# A nanobody against a Thermonema phosphodiesterase

The target was acyl carrier protein phosphodiesterase from Thermonema. The site spanned helices and loops around residues 8–17, 89–107 and 181–188.

Target sequence: MNYLAHCVLSGEEEAVLFGNFIADSVRGKEALNYPPLILRGIRLHHAIDTYTDAHPLVRHSKSLLWATQKHYAAVIVDLVYDHFLAAQFEQWFGCSLWHYTQEVYRIVDAFASYMPPRVQRFYPYMKKQNWLYEYRRREGLQRALEGIGRRSRHANRLAVAMRDIEQHYETLQDDFSSFFPEIQRFSRQWLAYQSTQ

Starting nanobody: QVQLVESGGGLVQPGGSLRLSCAASGFTLSKYAMSWVRQAPGEGFEWVSSIFIDGSVIDGDSAKGRFTTSRDDAKNTLYLQMSNLQPEDTGVYYCATGGGGRFLGGSLSWGQGTQVTVSS

Co-folded model of the target and the binder:
Amino acid sequence: MNYLAHCVLSGEEEAVLFGNFIADSVRGKEALNYPPLILRGIRLHHAIDTYTDAHPLVRHSKSLLWATQKHYAAVIVDLVYDHFLAAQFEQWFGCSLWHYTQEVYRIVDAFASYMPPRVQRFYPYMKKQNWLYEYRRREGLQRALEGIGRRSRHANRLAVAMRDIEQHYETLQDDFSSFFPEIQRFSRQWLAYQSTQ
Amino acid sequence: QVQLVESGGGLVQPGGSLRLSCAASGFTLSKYAMSWVRQAPGEGFEWVSSIFIDGSVIDGDSAKGRFTTSRDDAKNTLYLQMSNLQPEDTGVYYCATGGGGRFLGGSLSWGQGTQVTVSS
Repeated sequence: MNYLAHCVLSGEEEAVLFGNFIADSVRGKEALNYPPLILRGIRLHHAIDTYTDAHPLVRHSKSLLWATQKHYAAVIVDLVYDHFLAAQFEQWFGCSLWHYTQEVYRIVDAFASYMPPRVQRFYPYMKKQNWLYEYRRREGLQRALEGIGRRSRHANRLAVAMRDIEQHYETLQDDFSSFFPEIQRFSRQWLAYQSTQ
Repeated sequence: QVQLVESGGGLVQPGGSLRLSCAASGFTLSKYAMSWVRQAPGEGFEWVSSIFIDGSVIDGDSAKGRFTTSRDDAKNTLYLQMSNLQPEDTGVYYCATGGGGRFLGGSLSWGQGTQVTVSS
């Protein structure tokens, strides 16, 4: 799962949300240089990814795309799951996605002095263009897929990814809808355990 | 038409208990994260607790150890069991859509509130 999902799974601590947000841009032992609650967010990010990658429903979703996308099926499923979350955000959380994205940006801005260089480079564009909000639209999903295709030199394969997603759209959505409550429970339990340590 | 209607407020002595109810109509309560929120006279809103779709509960600082949030799916009703009430707990109590204090700014629906007064 990607940025939006990780944010909503971060509990009530702002520093944990920030740590989860930056985790992909923090290498190994660099994480230890962060304050304890930011480090907890970085560790939460990896726990979520480990749980997600091992889950049968997520593996099923990846298998639907494997014939055409191979190893790119994983990154495509991550983006597709954020798309379902964004498109159904009001159903999941009873609040406006727009207002939630603004709350995320307020939090990330408050921790700007801890921001890794890679995050400093892309985050102004993420905020200005509101990438977390645009995930709700199939156009936003396609734009994200095209960006990955350019970076990976597999533009032709990823250019057809929207067709593959649309062919399996309802099945992928059912997998997400069954999976997401499980990762929400896992994340809350993980955070509760950490708070007793 | 989506509606949330709180009830069960009233006057209680310090140390007393109350059970608040929030009846939902026009939607299925258990399909959303829901919160209890309160507002003391002249103050801003304070997040009290949230219940998530899976039934798990997260409490705000004011609720820990004293208040219990629950949901009855058959009655489409949210509850707040309050115990050991103190004068600082006086205020209007609302139920709202949204999980956790972070979501309250974007909540899609609020009730009209029920008054709780803790006074000797």

Numbering ran sequentially along each chain, without an antibody scheme. All structures and outcomes came from prediction rather than measurement, and real binding may differ.

## CDR3 and neighbouring CDR1

We began with p.Gly100Asp, at a CDR3 glycine that grazed the target's Glu12. The predicted verdict was reduced binding, and no reliable pose emerged. An acid beside that glutamate may have been repelled.

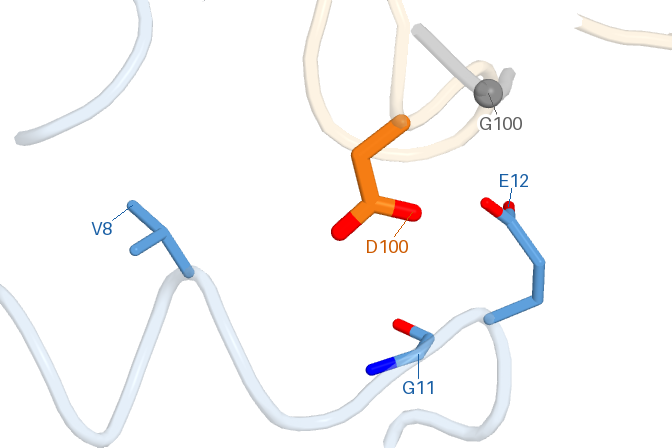
The p.Gly100Asp site near target Val8, Gly11 and Glu12, with the old residue gray, the new orange and the target blue. Throughout, dashed lines are the polar contacts of just the one model drawn; the text counts only contacts that most of the models share.

Next came p.Ala33Phe/p.Gly99Arg/p.Phe103Tyr. Binder Ala33 brushed target Trp92 and Phe93, binder Gly99 brushed Glu12 and Phe93, and binder Phe103 lay against Phe89, Phe93, Cys95 and Tyr100. Per the model, this design probably lowered affinity. Its placement was uncertain, and no single replacement could be blamed.

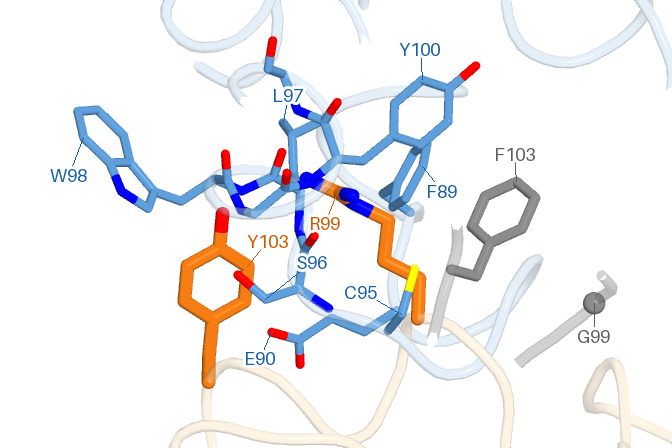
Replacements p.Gly99Arg/p.Phe103Tyr laid onto the earlier pose, near target Phe89, Cys95 and Tyr100.

In p.Ser107Phe, the old CDR3 serine skimmed target Gly94 and Cys95. Under this replacement, predicted affinity moved downward. The model could not settle on a pose; perhaps the ring lacked room.

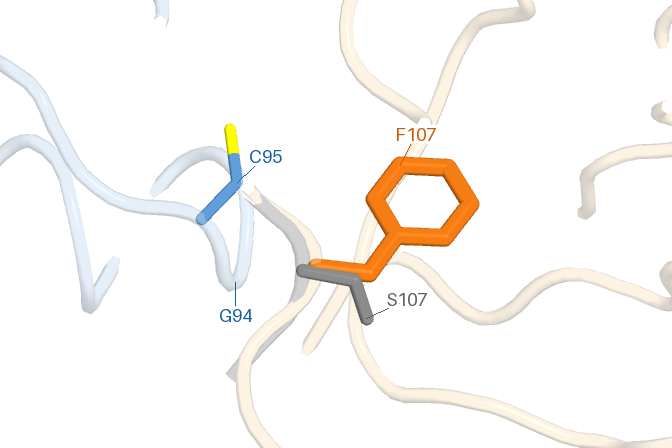
The p.Ser107Phe site beside target Gly94 and Cys95.

With p.Ala33Val we returned to the CDR1 alanine near target Trp92 and Phe93. This design came out as an impaired binder in the prediction, without a dependable pose. Both larger residues tried here accompanied losses, suggesting tight space, and the starting nanobody remained the running best.

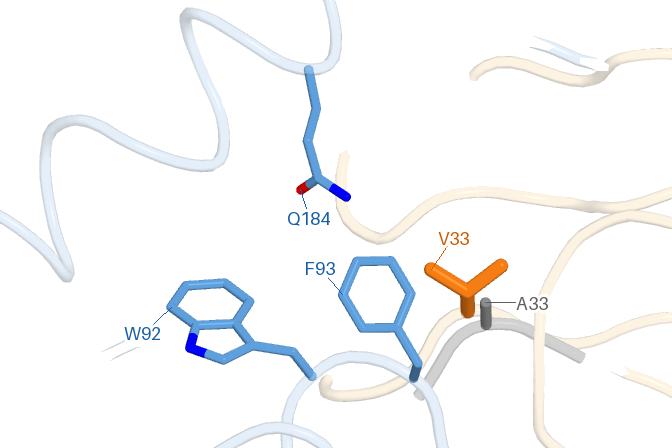
The p.Ala33Val site with target Trp92, Phe93 and Gln184.

## The charged edges and CDR3

Then came p.Ser56Asp/p.Gly99Ile/p.Gly101Glu. In CDR2, Ser56 hydrogen-bonded to target Arg188; in CDR3, Gly99 grazed target Glu12 and Phe93, and Gly101's backbone bonded to Glu12. The computed verdict was greatly improved binding, and this became the running best.

Binder Asp56 formed a salt bridge with Arg188, Ile99 rested on Phe93, and Glu101 kept the backbone bond, although binder Ile53 and Ile58 lost packing. Charge pairing and hydrophobic contact were both plausible contributors, but this design could not separate them.

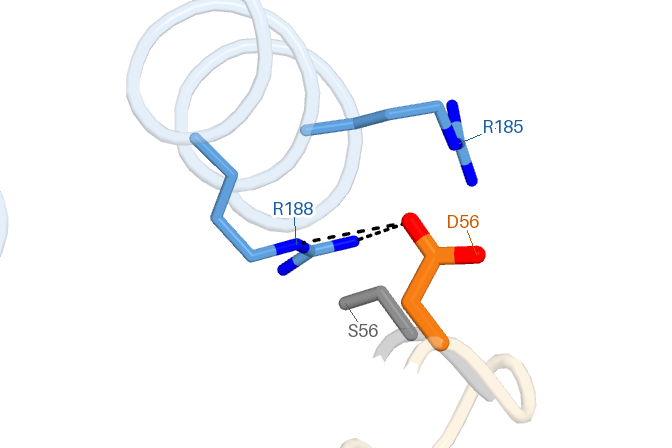
The p.Ser56Asp site with target Arg185 and Arg188.

On that background, p.Gly105Lys replaced a CDR3 glycine in faint contact with target His99. The model indicated a probable boost in affinity, and the lysine was carried forward. It formed a salt bridge with target Glu103, which likely outweighed a lost backbone bond between binder Gly98 and target Phe93.

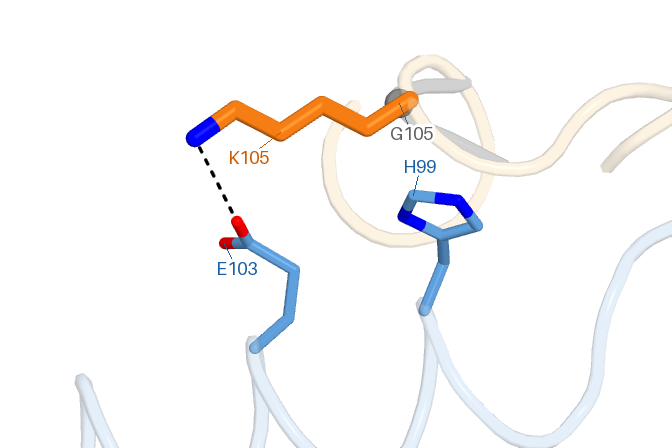
The p.Gly105Lys site with target His99 and Glu103.

The design p.Ile99Arg/p.Arg102Ser/p.Leu108Trp changed CDR3 alone. Ile99 had rested on target Phe93. Arg102 had bonded to target Gly11's backbone and lain along Leu17, Tyr100 and Ile107, while Leu108 covered target Glu90, Gly94 and Cys95 and bonded to Gly94's backbone. Predicted affinity dropped steeply, leaving no trustworthy pose. Serine could hardly match arginine's reach, though any of the replacements might have been responsible.

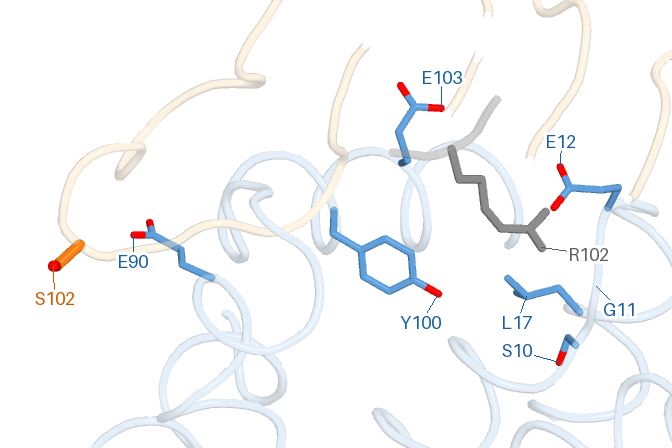
Replacement p.Arg102Ser laid onto the earlier pose, near target Gly11, Glu12, Leu17 and Tyr100.

## Around the target's Gly94 loop

In CDR1, p.Tyr32Phe removed the hydroxyl from a ring lying on target Phe93 and Gly94. The model rated this a roughly equivalent binder, so the running best stood. Phenylalanine kept those contacts and added target Gln91, suggesting that the hydroxyl contributed little here.

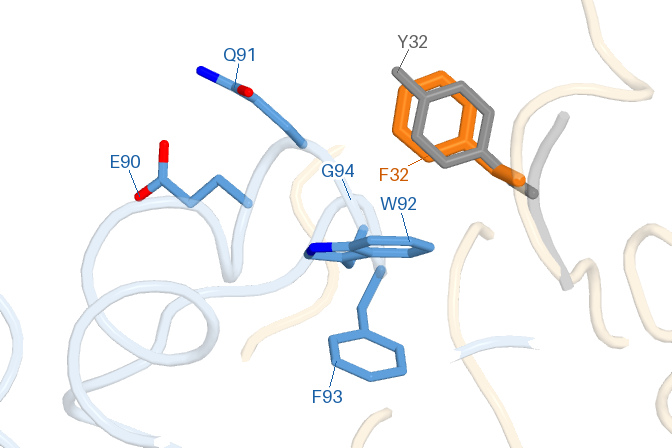
The p.Tyr32Phe site along target Glu90 to Gly94.

Next, p.Tyr32Leu/p.Gly98Leu/p.Gly100His replaced that same ring, along with binder Gly98, which skimmed target Phe93 and Cys95, and binder Gly100, near target Glu12. The predicted verdict was sharply reduced binding, with no convincing pose. Losing the ring or crowding the glycine positions could each have explained it.

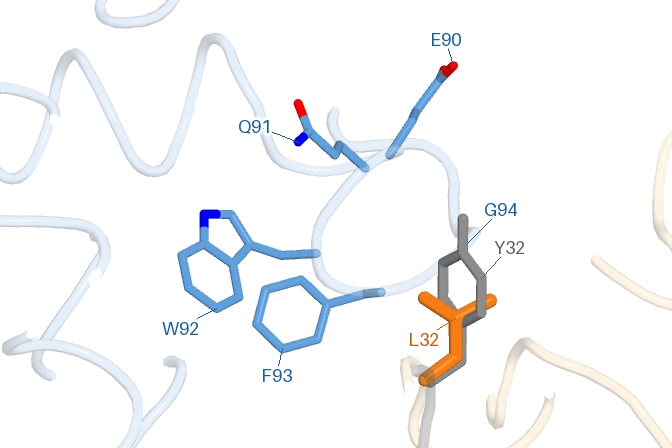
Replacement p.Tyr32Leu laid onto the earlier pose, along target Glu90 to Gly94.

## CDR2 and CDR3 across the site

The reversion p.Asp56Ser removed the binder aspartate paired with target Arg188. Per the model, it probably lowered affinity a great deal. Serine still hydrogen-bonded to Arg188, while contacts shifted elsewhere and binder Trp47 and Glu101 let go of target Glu12. This isolated position 56, and suggested that its charge mattered in the earlier gain.

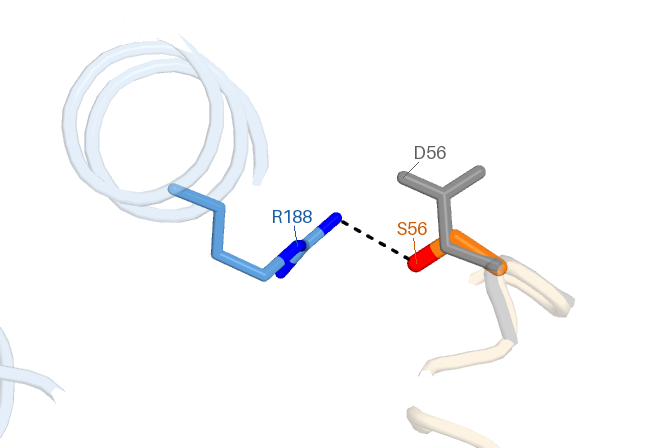
The p.Asp56Ser site beside target Arg188, with the old binder laid onto the new pose.

In p.Lys31Ile/p.Gly106Val/p.Leu108Asn, binder Lys31 had grazed target Trp92, Gly106 had paired backbones with target Ser96, and Leu108 had covered target Glu90, Gly94 and Cys95. Computed affinity moved far downward, and the pose became uncertain. Valine may have strained the backbone pairing, or asparagine weakened the packing; neither was tested alone.

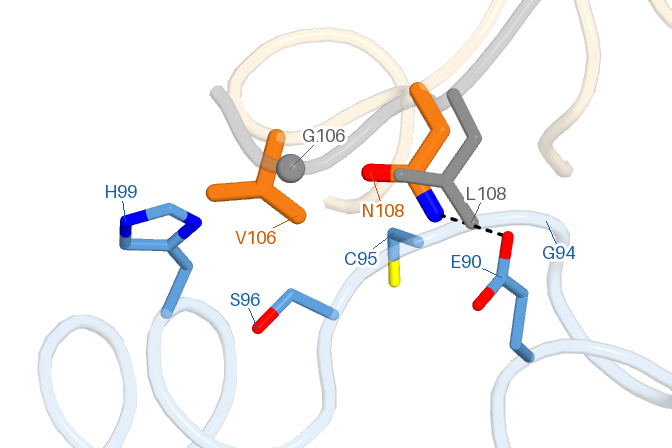
Replacements p.Gly106Val/p.Leu108Asn near target Glu90, Gly94, Cys95 and Ser96.

With p.Phe52Asn, we changed a CDR2 ring pressed against target Arg188. The prediction was a severely impaired binder. Asparagine only brushed target Gln184, and binder Asp54 lost its salt bridge to target Arg185. The broad ring had probably supported the arginine and steadied the loop.

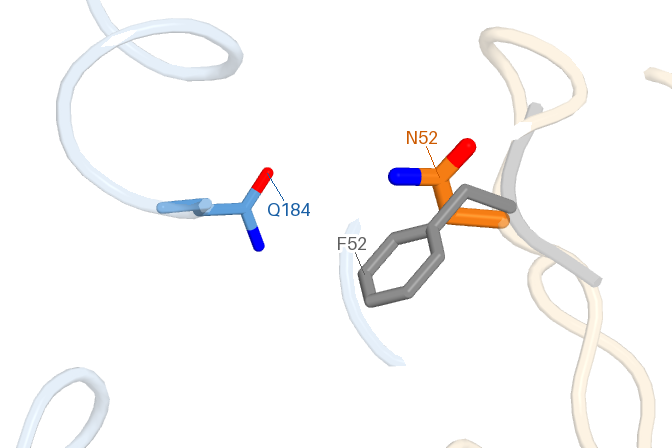
The p.Phe52Asn site near target Gln184, with the old binder laid onto the new pose.

Nearby, p.Asp54Tyr replaced a binder aspartate that formed salt bridges with target Arg185 and Arg188. The modelled verdict was much stronger binding, giving a new running best.

Tyrosine nestled against target Trp92, Pro181, Gln184 and Arg185, and hydrogen-bonded to Gln184 and Arg188. Binder Asp56 now paired with both arginines, and binder Ala33 gained a backbone bond to target Gln91. With a neighbouring acid supplying the charge, position 54 apparently did more by filling space.

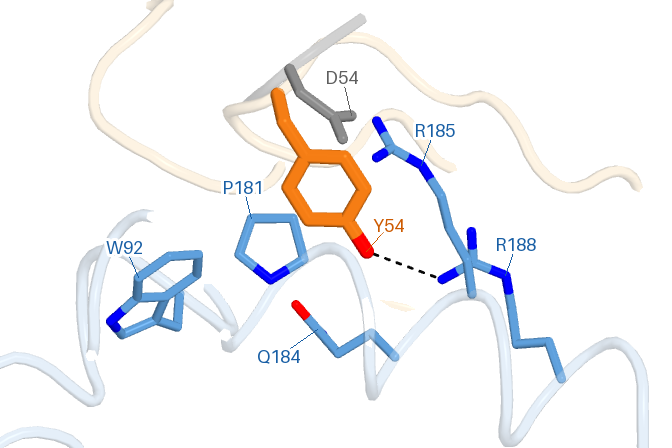
The p.Asp54Tyr site among target Trp92, Pro181, Gln184, Arg185 and Arg188, with the old binder laid onto the new pose.

Then came p.Phe52Leu/p.Ile58Leu/p.Thr97Glu. Binder Phe52 lay on target Gln184 and Arg188, Ile58 grazed Arg188, and Thr97 hydrogen-bonded to target Gly94's backbone. The model pointed to lower affinity. Leu58 packed against Arg188, but Leu52 scarcely reached it. Glu97 lacked threonine's bond, and backbone pairing shifted along CDR3. Either the missing ring or the missing bond could have contributed.

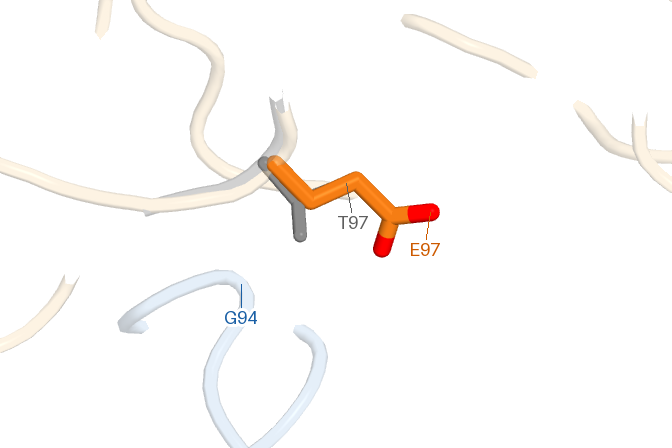
The p.Thr97Glu site beside target Gly94.

In p.Phe103Ile, the old CDR3 ring sat among target Val8, Phe89, Phe93, Cys95 and Tyr100. Predicted affinity fell. Isoleucine no longer reached Val8 or Phe89, and binder Arg102 lost its packing on Tyr100. The smaller side chain probably underfilled this hydrophobic pocket.

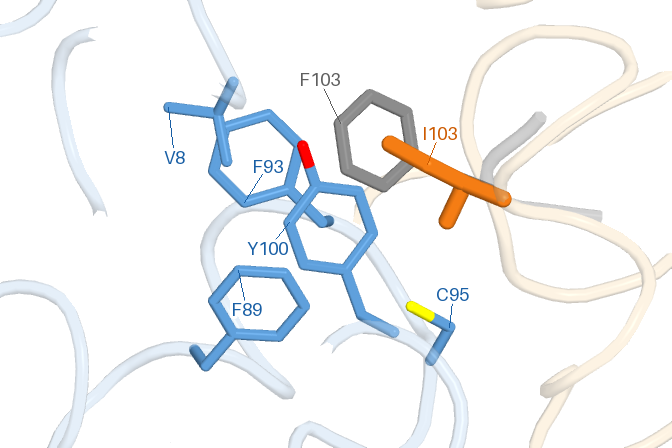
The p.Phe103Ile site among target Val8, Phe89, Phe93, Cys95 and Tyr100.

## The whole interface

The overall best carried p.Asp54Tyr/p.Ser56Asp/p.Gly99Ile/p.Gly101Glu/p.Gly105Lys. It was predicted to bind far better than the start, with a confidently modelled interface.

Its sequence: QVQLVESGGGLVQPGGSLRLSCAASGFTLSKYAMSWVRQAPGEGFEWVSSIFIYGDVIDGDSAKGRFTTSRDDAKNTLYLQMSNLQPEDTGVYYCATGIGERFLKGSLSWGQGTQVTVSS

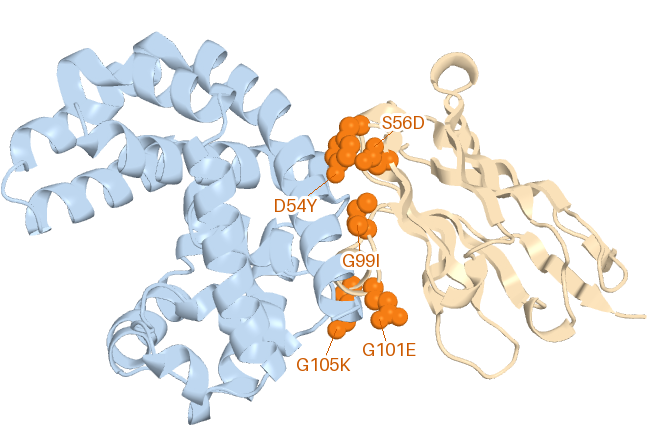
The final complex, with the target pale blue, the binder pale orange and changed side chains as orange spheres.

So what did this target want? In CDR2, the predictions favored aromatic rings at 52 and 54 and an acid at 56, facing target Arg185 and Arg188. In CDR3, they favored phenylalanine at 103 for the hydrophobic pocket and lysine at 105 opposite target Glu103. Either tyrosine or phenylalanine served at binder position 32.

Binder Thr97, Ile99, Arg102, Gly106 and Leu108 also made contacts in the model, but were changed only in combinations, so their individual worth remained uncertain. The predictions argued against extra bulk at binder positions 33 and 107, aspartate at 100, serine at 56, and giving up the rings at 52 or 103.